Designing a minibinder for Peptostreptococcus thioredoxin

This site on Peptostreptococcus thioredoxin mixes oily and charged chemistry. Leucines and a tyrosine on a helix lie beside a short stretch of strand, with acidic and basic side chains around them. A binder has to cover the nonpolar surface without stranding the charges nearby. The starting design, an 83-residue helical minibinder, approaches with its first and fourth helices.

Target sequence: MKLLVWNKENSIEDVIKKDKIVILEFGSEVCGACKSINYKLSNWIEEREGIVGYYIAVEDNMELAAELGIFSSPVVMVYVEEALTIREAGYFGLEQILKDILRYKNLLEDK

Starting binder: SLEREADRLYQLFKVALFLIRRRTKNEEFKREIRRAMREYAGAPQEVLMDAVVEIVRKHGIPNTEELLEVYEEYKEVIKKIRQ

Here is the predicted structure of the unmutated complex.
Amino acid sequence: MKLLVWNKENSIEDVIKKDKIVILEFGSEVCGACKSINYKLSNWIEEREGIVGYYIAVEDNMELAAELGIFSSPVVMVYVEEALTIREAGYFGLEQILKDILRYKNLLEDK
Amino acid sequence: SLEREADRLYQLFKVALFLIRRRTKNEEFKREIRRAMREYAGAPQEVLMDAVVEIVRKHGIPNTEELLEVYEEYKEVIKKIRQ
């Protein structure tokens, strides 16, 4: 699965139901860190099942960003079974976020 | 920092517990967890976690390996903080 561009046709409530794990990246065109995170997230998601990701351009979605309290970029939010489990903004370690997501994925894939 | 790491592991533990609680049909386990969360609401993180793990083990709840691994990692971090 790839990181999808969010196009406003769905509410956040609908988006967080698309799979068991949903990753939202809020970014902007002028943000170099956002592009790096987008690339890394897209590659990481593509190789995995049960995870869907959305890229949300803040400059095109200012009402949504304001509702979620997003005043800078990048922001990564992770929902597991519709519950917000991770929210990181500004400077953060993406690798640790990805490791934590795999731990949640293992829990969901119980044998 | 070690304190930040402990808080992250505690958050992971809480989410893991949430997922286990959603899936299980063991109503007695659910009642004991609710009781423990109420009783230990103001207690240190480790005290609540200890109580939860005891209840999980008592009822033989399946598929709890990640919860228990996170618990042990938390305890190792706390040990380092105390030293």
């Amino acid at each position: 699965m790839k990181l999808l561009v969010w196009n406003k046709e769905n509410s956040i409530e609908d988006v967080i139901k698309k799979d068991k794990i949903v990753i939202l990246e809020f970014g902007s065109e002028v943000c170099g860190a956002c592009k790096s995170i987008n690339y890394k997230l897209s590659n990481w998601i593509e190789e995995r099942e049960g995870i869907v990701g959305y890229y949300i351009a803040v400059e095109d979605n200012m009402e949504l960003a304001a509702e979620l309290g997003i005043f800078s970029s990048p922001v990564v939010m992770v929902y597991v079974e519709e519950a917000l489990t991770i929210r990181e903004a500004g400077y953060f370690g993406l690798e640790q976020i990805l490791k934590d997501i795999l731990r949640y994925k293992n829990l969901l894939e119980d044998k | 920092s070690l304190e930040r790491e402990a808080d992250r592991l505690y958050q992971l533990f809480k989410v893991a517990l949430f997922l286990i609680r959603r899936r299980t049909k063991n109503e007695e386990f659910k009642r004991e967890i609710r009781r423990a969360m109420r009783e230990y609401a103001g207690a240190p993180q480790e005290v609540l976690m200890d109580a939860v793990v005891e209840i999980v083990r008592k009822h033989g709840i399946p598929n709890t390996e990640e919860l228990l691994e996170v618990y042990e990692e938390y305890k190792e971090v706390i040990k380092k903080i105390r030293q």

All structures and outcomes here are computed rather than measured, with each change judged by how a structure prediction model rates the interface. Every variant is made from the best design so far, called the incumbent, and compared with it. Replacements are always in the binder.

1. What does E66→L, in helix 4, do to the starting design? Prediction: It is harmful. E66 forms a salt bridge with the target's R103 and rests against N106 and L107. Leucine could suit L107 but cannot pair with arginine, and the model no longer places the binder reliably. This position probably needs its negative charge.

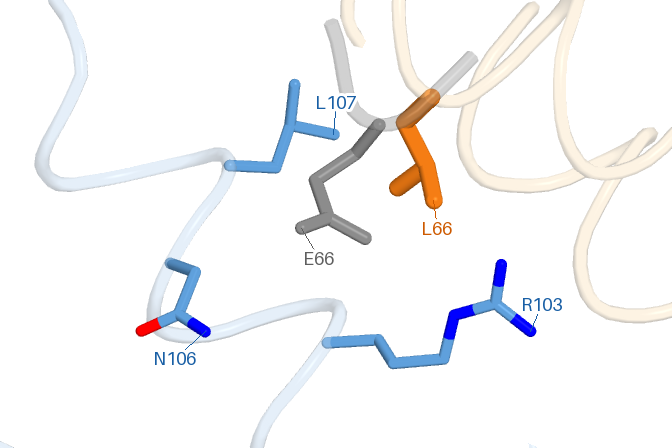
E66→L beside the target's R103, N106 and L107, with the old side chain gray, the new one orange and target residues blue, as in all the close-ups. Dashes in these pictures mark polar contacts in a single prediction; only those that persist from model to model count as bonds in the text.

2. How does L19→I in helix 1 fare together with N63→E in a loop? Prediction: The variant scores below the incumbent. L19 nestles among the target's V80, E81, L107 and L108, while N63 touches its D110. The new complex is uncertain. Isoleucine's early branch may fit poorly, or glutamate may repel D110.

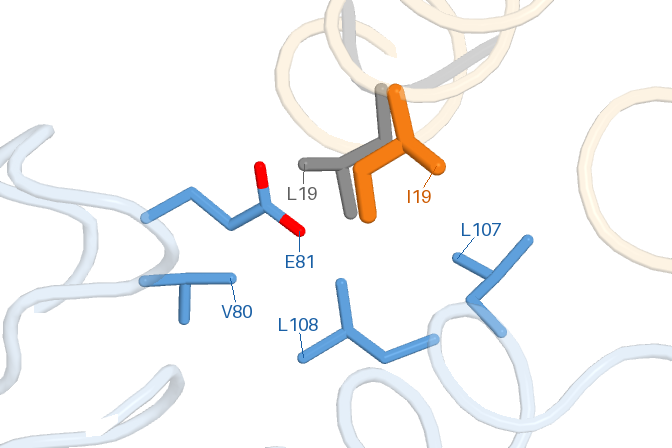
L19→I with the target's V80, E81, L107 and L108.

3. What follows from V15→H and R23→K, both in helix 1? Prediction: Affinity falls, and no dependable binding arrangement emerges. V15 lies against the target's T85 and Y104, where histidine would be larger and more polar. R23 hydrogen-bonds to the backbone of the target's L107, which lysine might not reach. Either could be responsible.

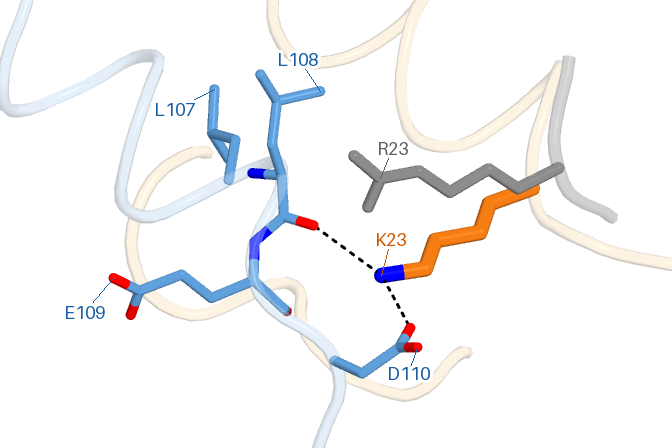
R23→K near the target's L107, L108, E109 and D110.

4. What is the effect of F18→Y, in helix 1? Prediction: It is helpful, and the variant becomes the incumbent. The ring still covers the target's A83, and Y18 adds a hydrogen bond to the backbone of E81, a plausible benefit of the new hydroxyl. Elsewhere, the binder's Q11 gains a bond to the target's T85 backbone, while R22 loses its bond to the E81 backbone and N63 leaves D110.

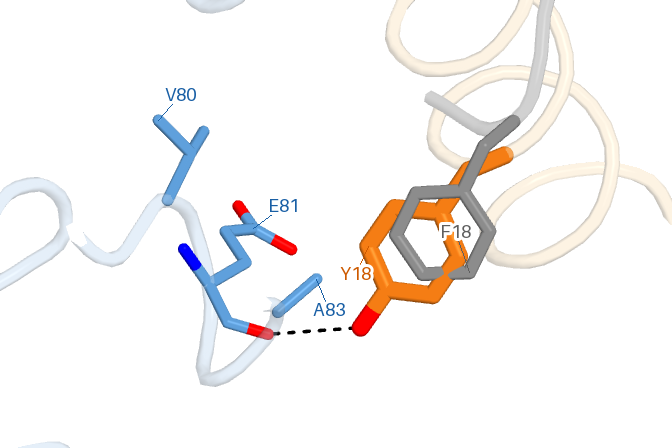
F18→Y with the target's V80, E81 and A83.

5. How do L19→E and E66→Q compare with the new incumbent? Prediction: The variant binds far more weakly, with no trustworthy placement. L19 sits against the target's E81, L107 and L108, so glutamate would bring a charge next to both leucines and another acid. Glutamine at 66 gives up the charge that pairs with the target's R103. Both may contribute.

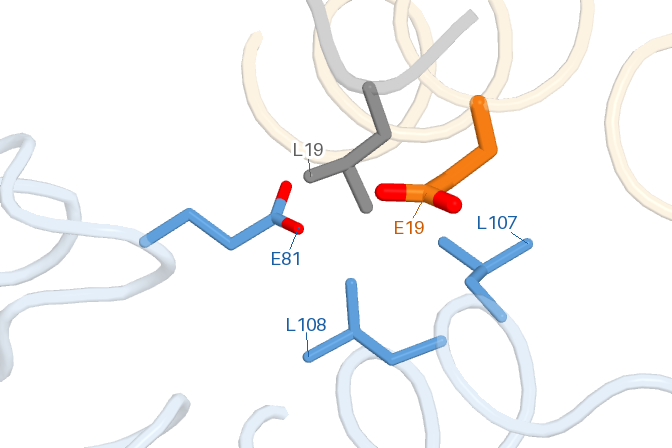
L19→E among the target's E81, L107 and L108.

6. What about A16→L in helix 1, combined with E66→H? Prediction: Affinity falls sharply. The binder's A16 and E66 both touch the target's L107. Leucine may be too bulky for alanine's place, and histidine cannot reproduce the E66 salt bridge to R103. The model settles on no clear complex, so both explanations are tentative.

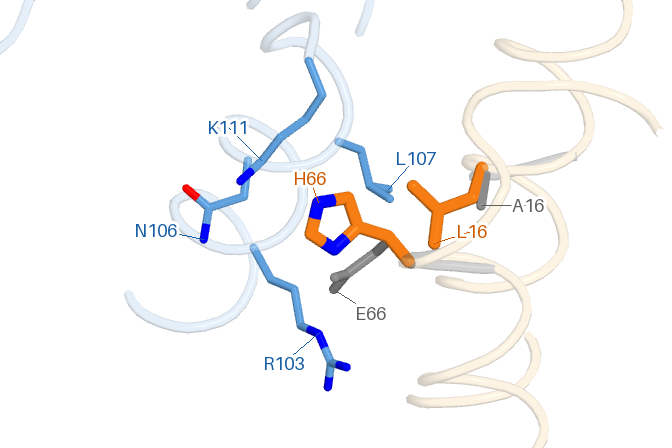
E66→H and A16→L, laid onto the earlier design's pose, with the target's R103, N106, L107 and K111.

7. How does the binder respond to R22→H in helix 1 and E73→Q in helix 4? Prediction: The pair is very harmful. R22 forms a salt bridge with the target's E81, and E73 forms one with its R103. Both new side chains are largely or wholly neutral, so the variant probably sacrifices charge pairing on each helix. Its docking is unreliable.

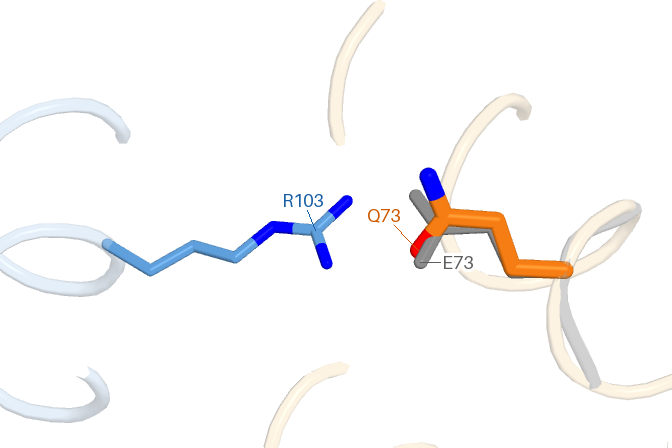
E73→Q, laid onto the earlier design's pose, beside the target's R103.

8. What comes of R23→L with E69→L, the latter in helix 4? Prediction: This variant scores far below the incumbent and has no well-defined position on the target. By now R23 only grazes the target's L107 and L108, and E69 only grazes R103. Such faint contacts do not explain the drop, though leucines may be ill suited to these partly exposed positions.

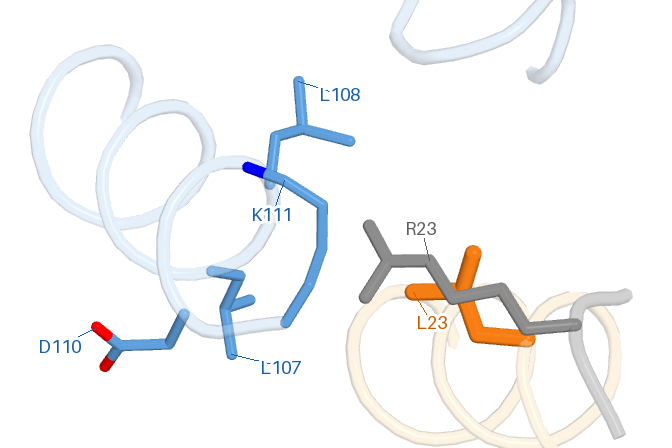
R23→L near the target's L107, L108, D110 and K111.

9. And if R23→L is paired with L9→I, in helix 1? Prediction: Binding is much weaker, and the modelled complex is doubtful. L9 makes only glancing contact with the target's R103, as R23 does with L107 and L108. Suspicion falls on R23→L, shared with the previous variant, but it is never tested alone.

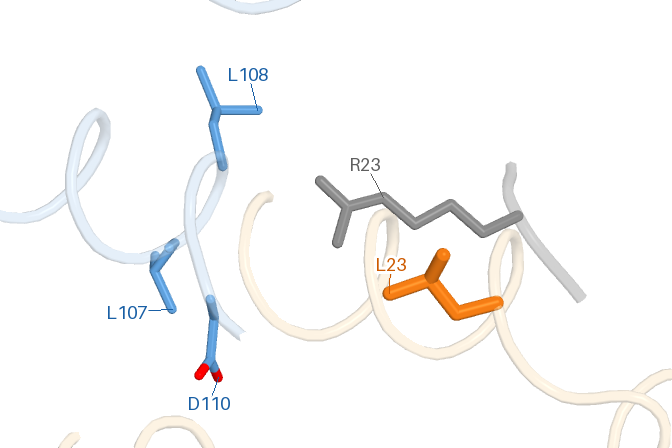
R23→L alongside the target's L107, L108 and D110.

10. What does L19→A do by itself? Prediction: It is very harmful. Leucine spans the target's E81, L107 and L108, and with alanine the model cannot dock the binder convincingly. This single replacement suggests that leucine's nonpolar bulk fills an important space. The earlier isoleucine and glutamate variants agree with a preference for leucine, although each has a second change.

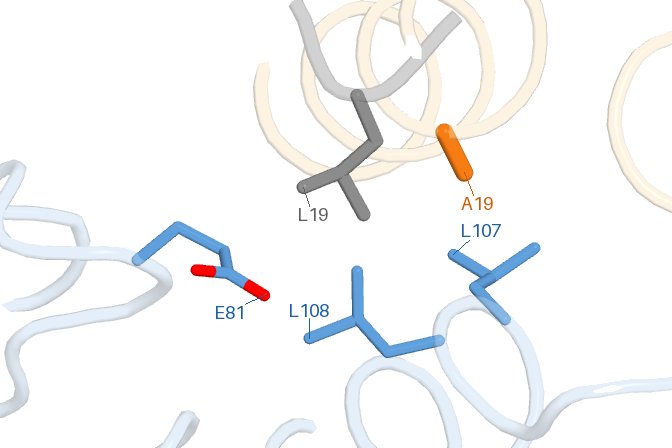
L19→A with the target's E81, L107 and L108.

11. How does R8→V, early in helix 1, fare with E73→Q? Prediction: Affinity drops steeply. R8 leans against the target's Q96, which the short valine may not reach, and glutamine again removes the charge that pairs E73 with R103. No credible arrangement results. The recurrence of E73→Q hints that this salt bridge matters, without isolating it.

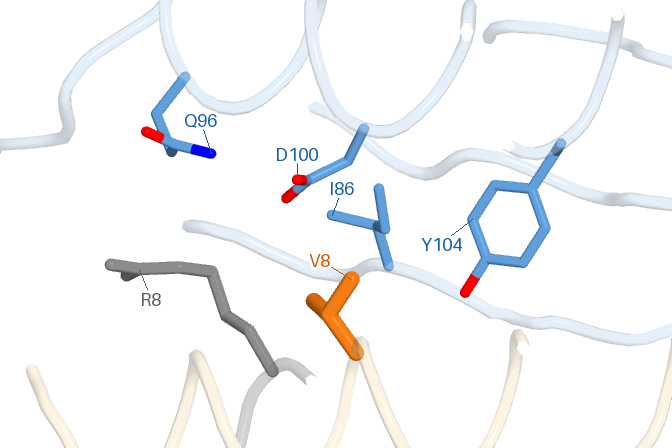
R8→V near the target's I86, Q96, D100 and Y104.

12. What happens with R8→Y and L12→R, a helical turn apart? Prediction: The variant ranks far below the incumbent, and its placement is uncertain. Tyrosine puts a rigid ring where flexible R8 meets the target's Q96. L12 rests on the target's Y104, and arginine there would bring a long, positive side chain near R103. Crowding and repulsion are both possible.

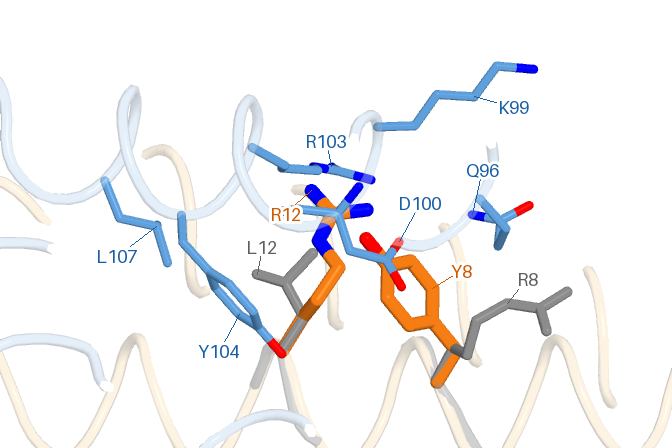
L12→R and R8→Y, laid onto the earlier design's pose, with the target's Q96, K99, D100, R103, Y104 and L107.

13. What is the result of V15→R with R22→T? Prediction: The binder holds much more weakly. Arginine would push a large, charged group into valine's place against the target's T85 and Y104, while threonine cannot maintain the R22 salt bridge to E81. The model finds no convincing complex, and the two effects cannot be separated.

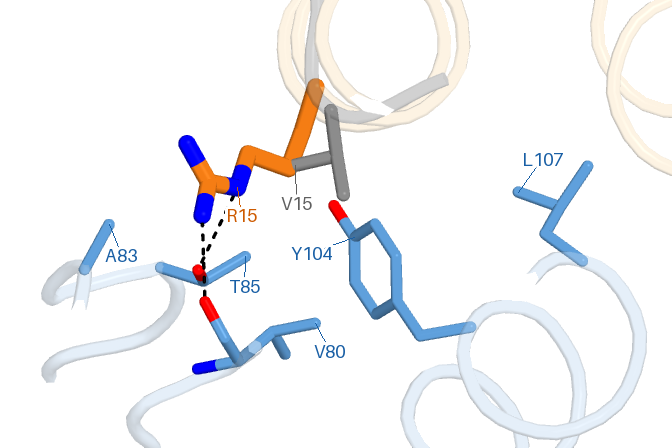
V15→R among the target's V80, A83, T85, Y104 and L107.

14. How do L12→T and V70→I, in helices 1 and 4, work out? Prediction: Affinity rises, and both are carried forward. T12 keeps leucine's contact with the target's Y104, and I70 lies against R103, which valine only brushed. The binder's L19 shifts from the target's E81 to Y104, and I20 takes over from A16 against L107. Q11 loses its backbone bond, and R23 nears the target's like-charged K20. A smaller residue on one helix and a larger one on the other may improve the fit, but neither earns the credit alone.

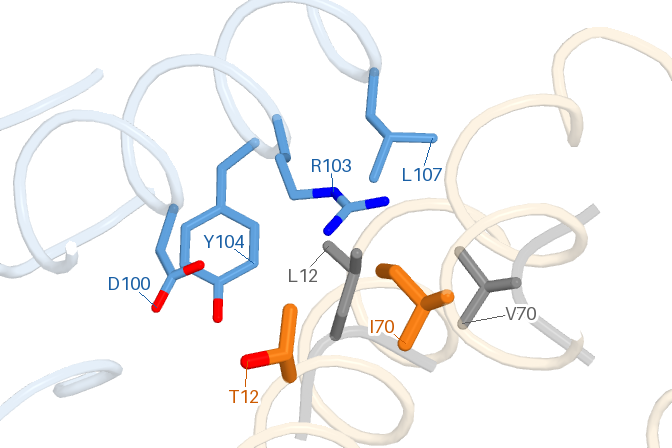
L12→T and V70→I with the target's D100, R103, Y104 and L107.

15. What does V15→Y do? Prediction: It is strongly harmful. Tyrosine still touches the target's T85 and Y104, and the binder's R8 gains a salt bridge to the target's E88. However, the binder's Y18, L19 and I20 lose contact with A83, Y104 and L107, respectively. The ring probably props helix 1 away from the surface, a size problem that could also affect histidine and arginine here.

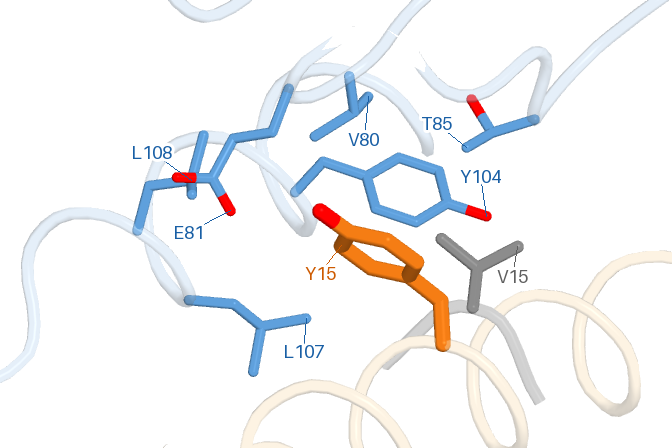
V15→Y among the target's V80, E81, T85, Y104, L107 and L108.

16. What is the effect of the charge reversal E69→K? Prediction: The variant binds more tightly and becomes the incumbent. E69 has come to form a salt bridge with the target's R103, and lysine puts a like charge there instead, so local chemistry does not explain the gain. Helix 1 may sit better: Q11 regains the target's T85 backbone, T12 reaches R103 and V15 reaches L107. Against that, R8 loses a salt bridge to D100, L19 leaves Y104 and I20 leaves L107.

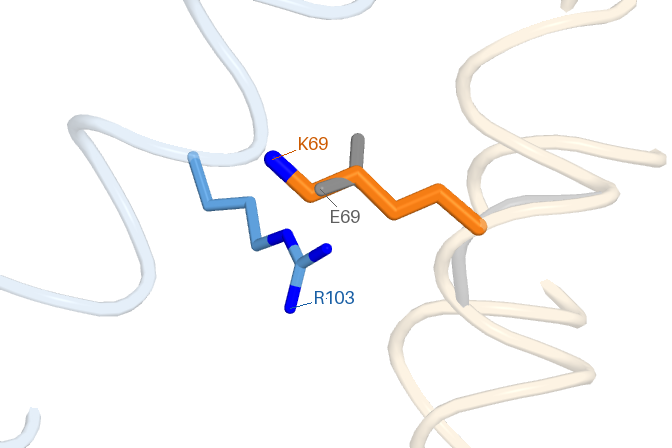
E69→K beside the target's R103, with the old binder laid onto the new pose.

17. How does Y74→F, in helix 4, affect the design? Prediction: Affinity falls by a large margin. Neither ring touches the target consistently, so direct contacts offer no explanation. The helix 1 contacts gained with K69 disappear, L19 and I20 return to the target's Y104 and L107, and R23 lies near its like-charged K20. The hydroxyl may help hold the binder's own helices in position.

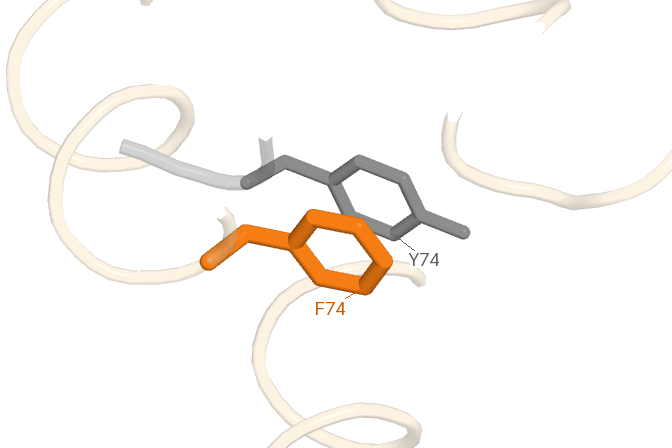
Y74→F, with no target residue close enough to be drawn.

18. What do R22→K and E66→D do together? Prediction: They are helpful, and both are kept. K22 preserves the contact and salt bridge with the target's E81 and adds a hydrogen bond to its backbone. E66 no longer pairs with R103 in the incumbent, and D66 finds a salt bridge with the target's K111 while still touching L107. Each shorter side chain keeps its charge and gains an interaction, so either could account for the improvement.

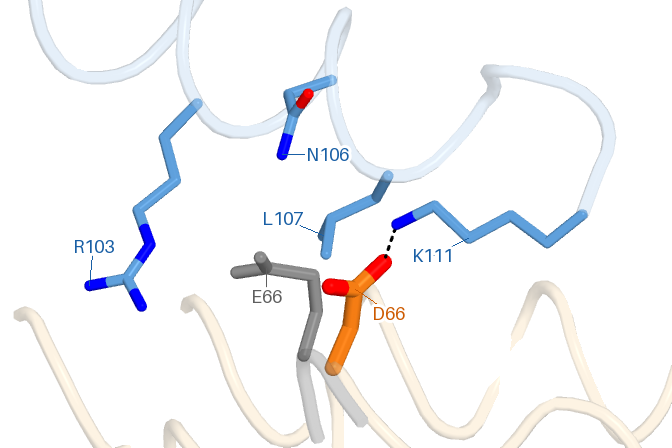
E66→D with the target's R103, N106, L107 and K111.

This last variant is the best overall. It carries L12→T, F18→Y, R22→K, E66→D, E69→K and V70→I, has a confidently modelled interface, and is predicted to bind far more tightly than the starting design.

Final binder: SLEREADRLYQTFKVALYLIRKRTKNEEFKREIRRAMREYAGAPQEVLMDAVVEIVRKHGIPNTEDLLKIYEEYKEVIKKIRQ

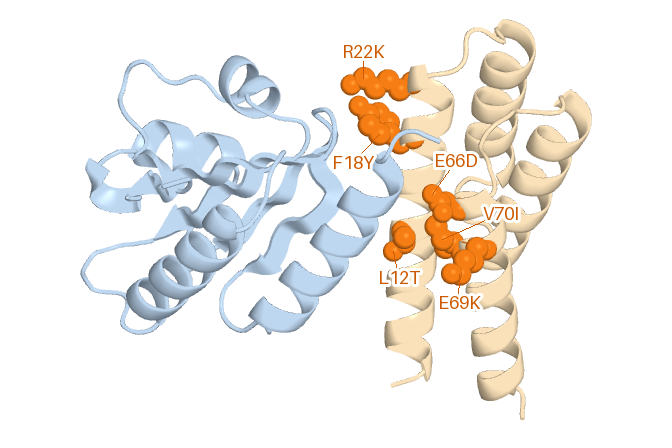
The whole final complex, with the target pale blue, the binder pale orange and the side chains that differ from the start as orange spheres.

For this target, the predictions favor a closely fitted, mostly nonpolar face on helix 1. The binder's compact T12, V15 and A16 cover the target's Y104 and L107, and L19 supplies bulk against L107 and L108. Along the target's strand and loop, Y18 covers A83 and bonds to the E81 backbone, while Q11 bonds to the T85 backbone. Around this core, the favored design has a positive residue at 22 for the target's E81, acids at 66 and 73 for K111 and R103, and R8 against Q96. It also has isoleucine at 70 and, despite the nearby R103, lysine at 69.

The clearest things to avoid, each predicted from a single replacement, are a large ring at 15, alanine at 19, leucine in place of the acid at 66, and loss of the Y74 hydroxyl. Paired replacements argue more tentatively against enlarging A16 or removing the charges at 8, 22, 23 and 73.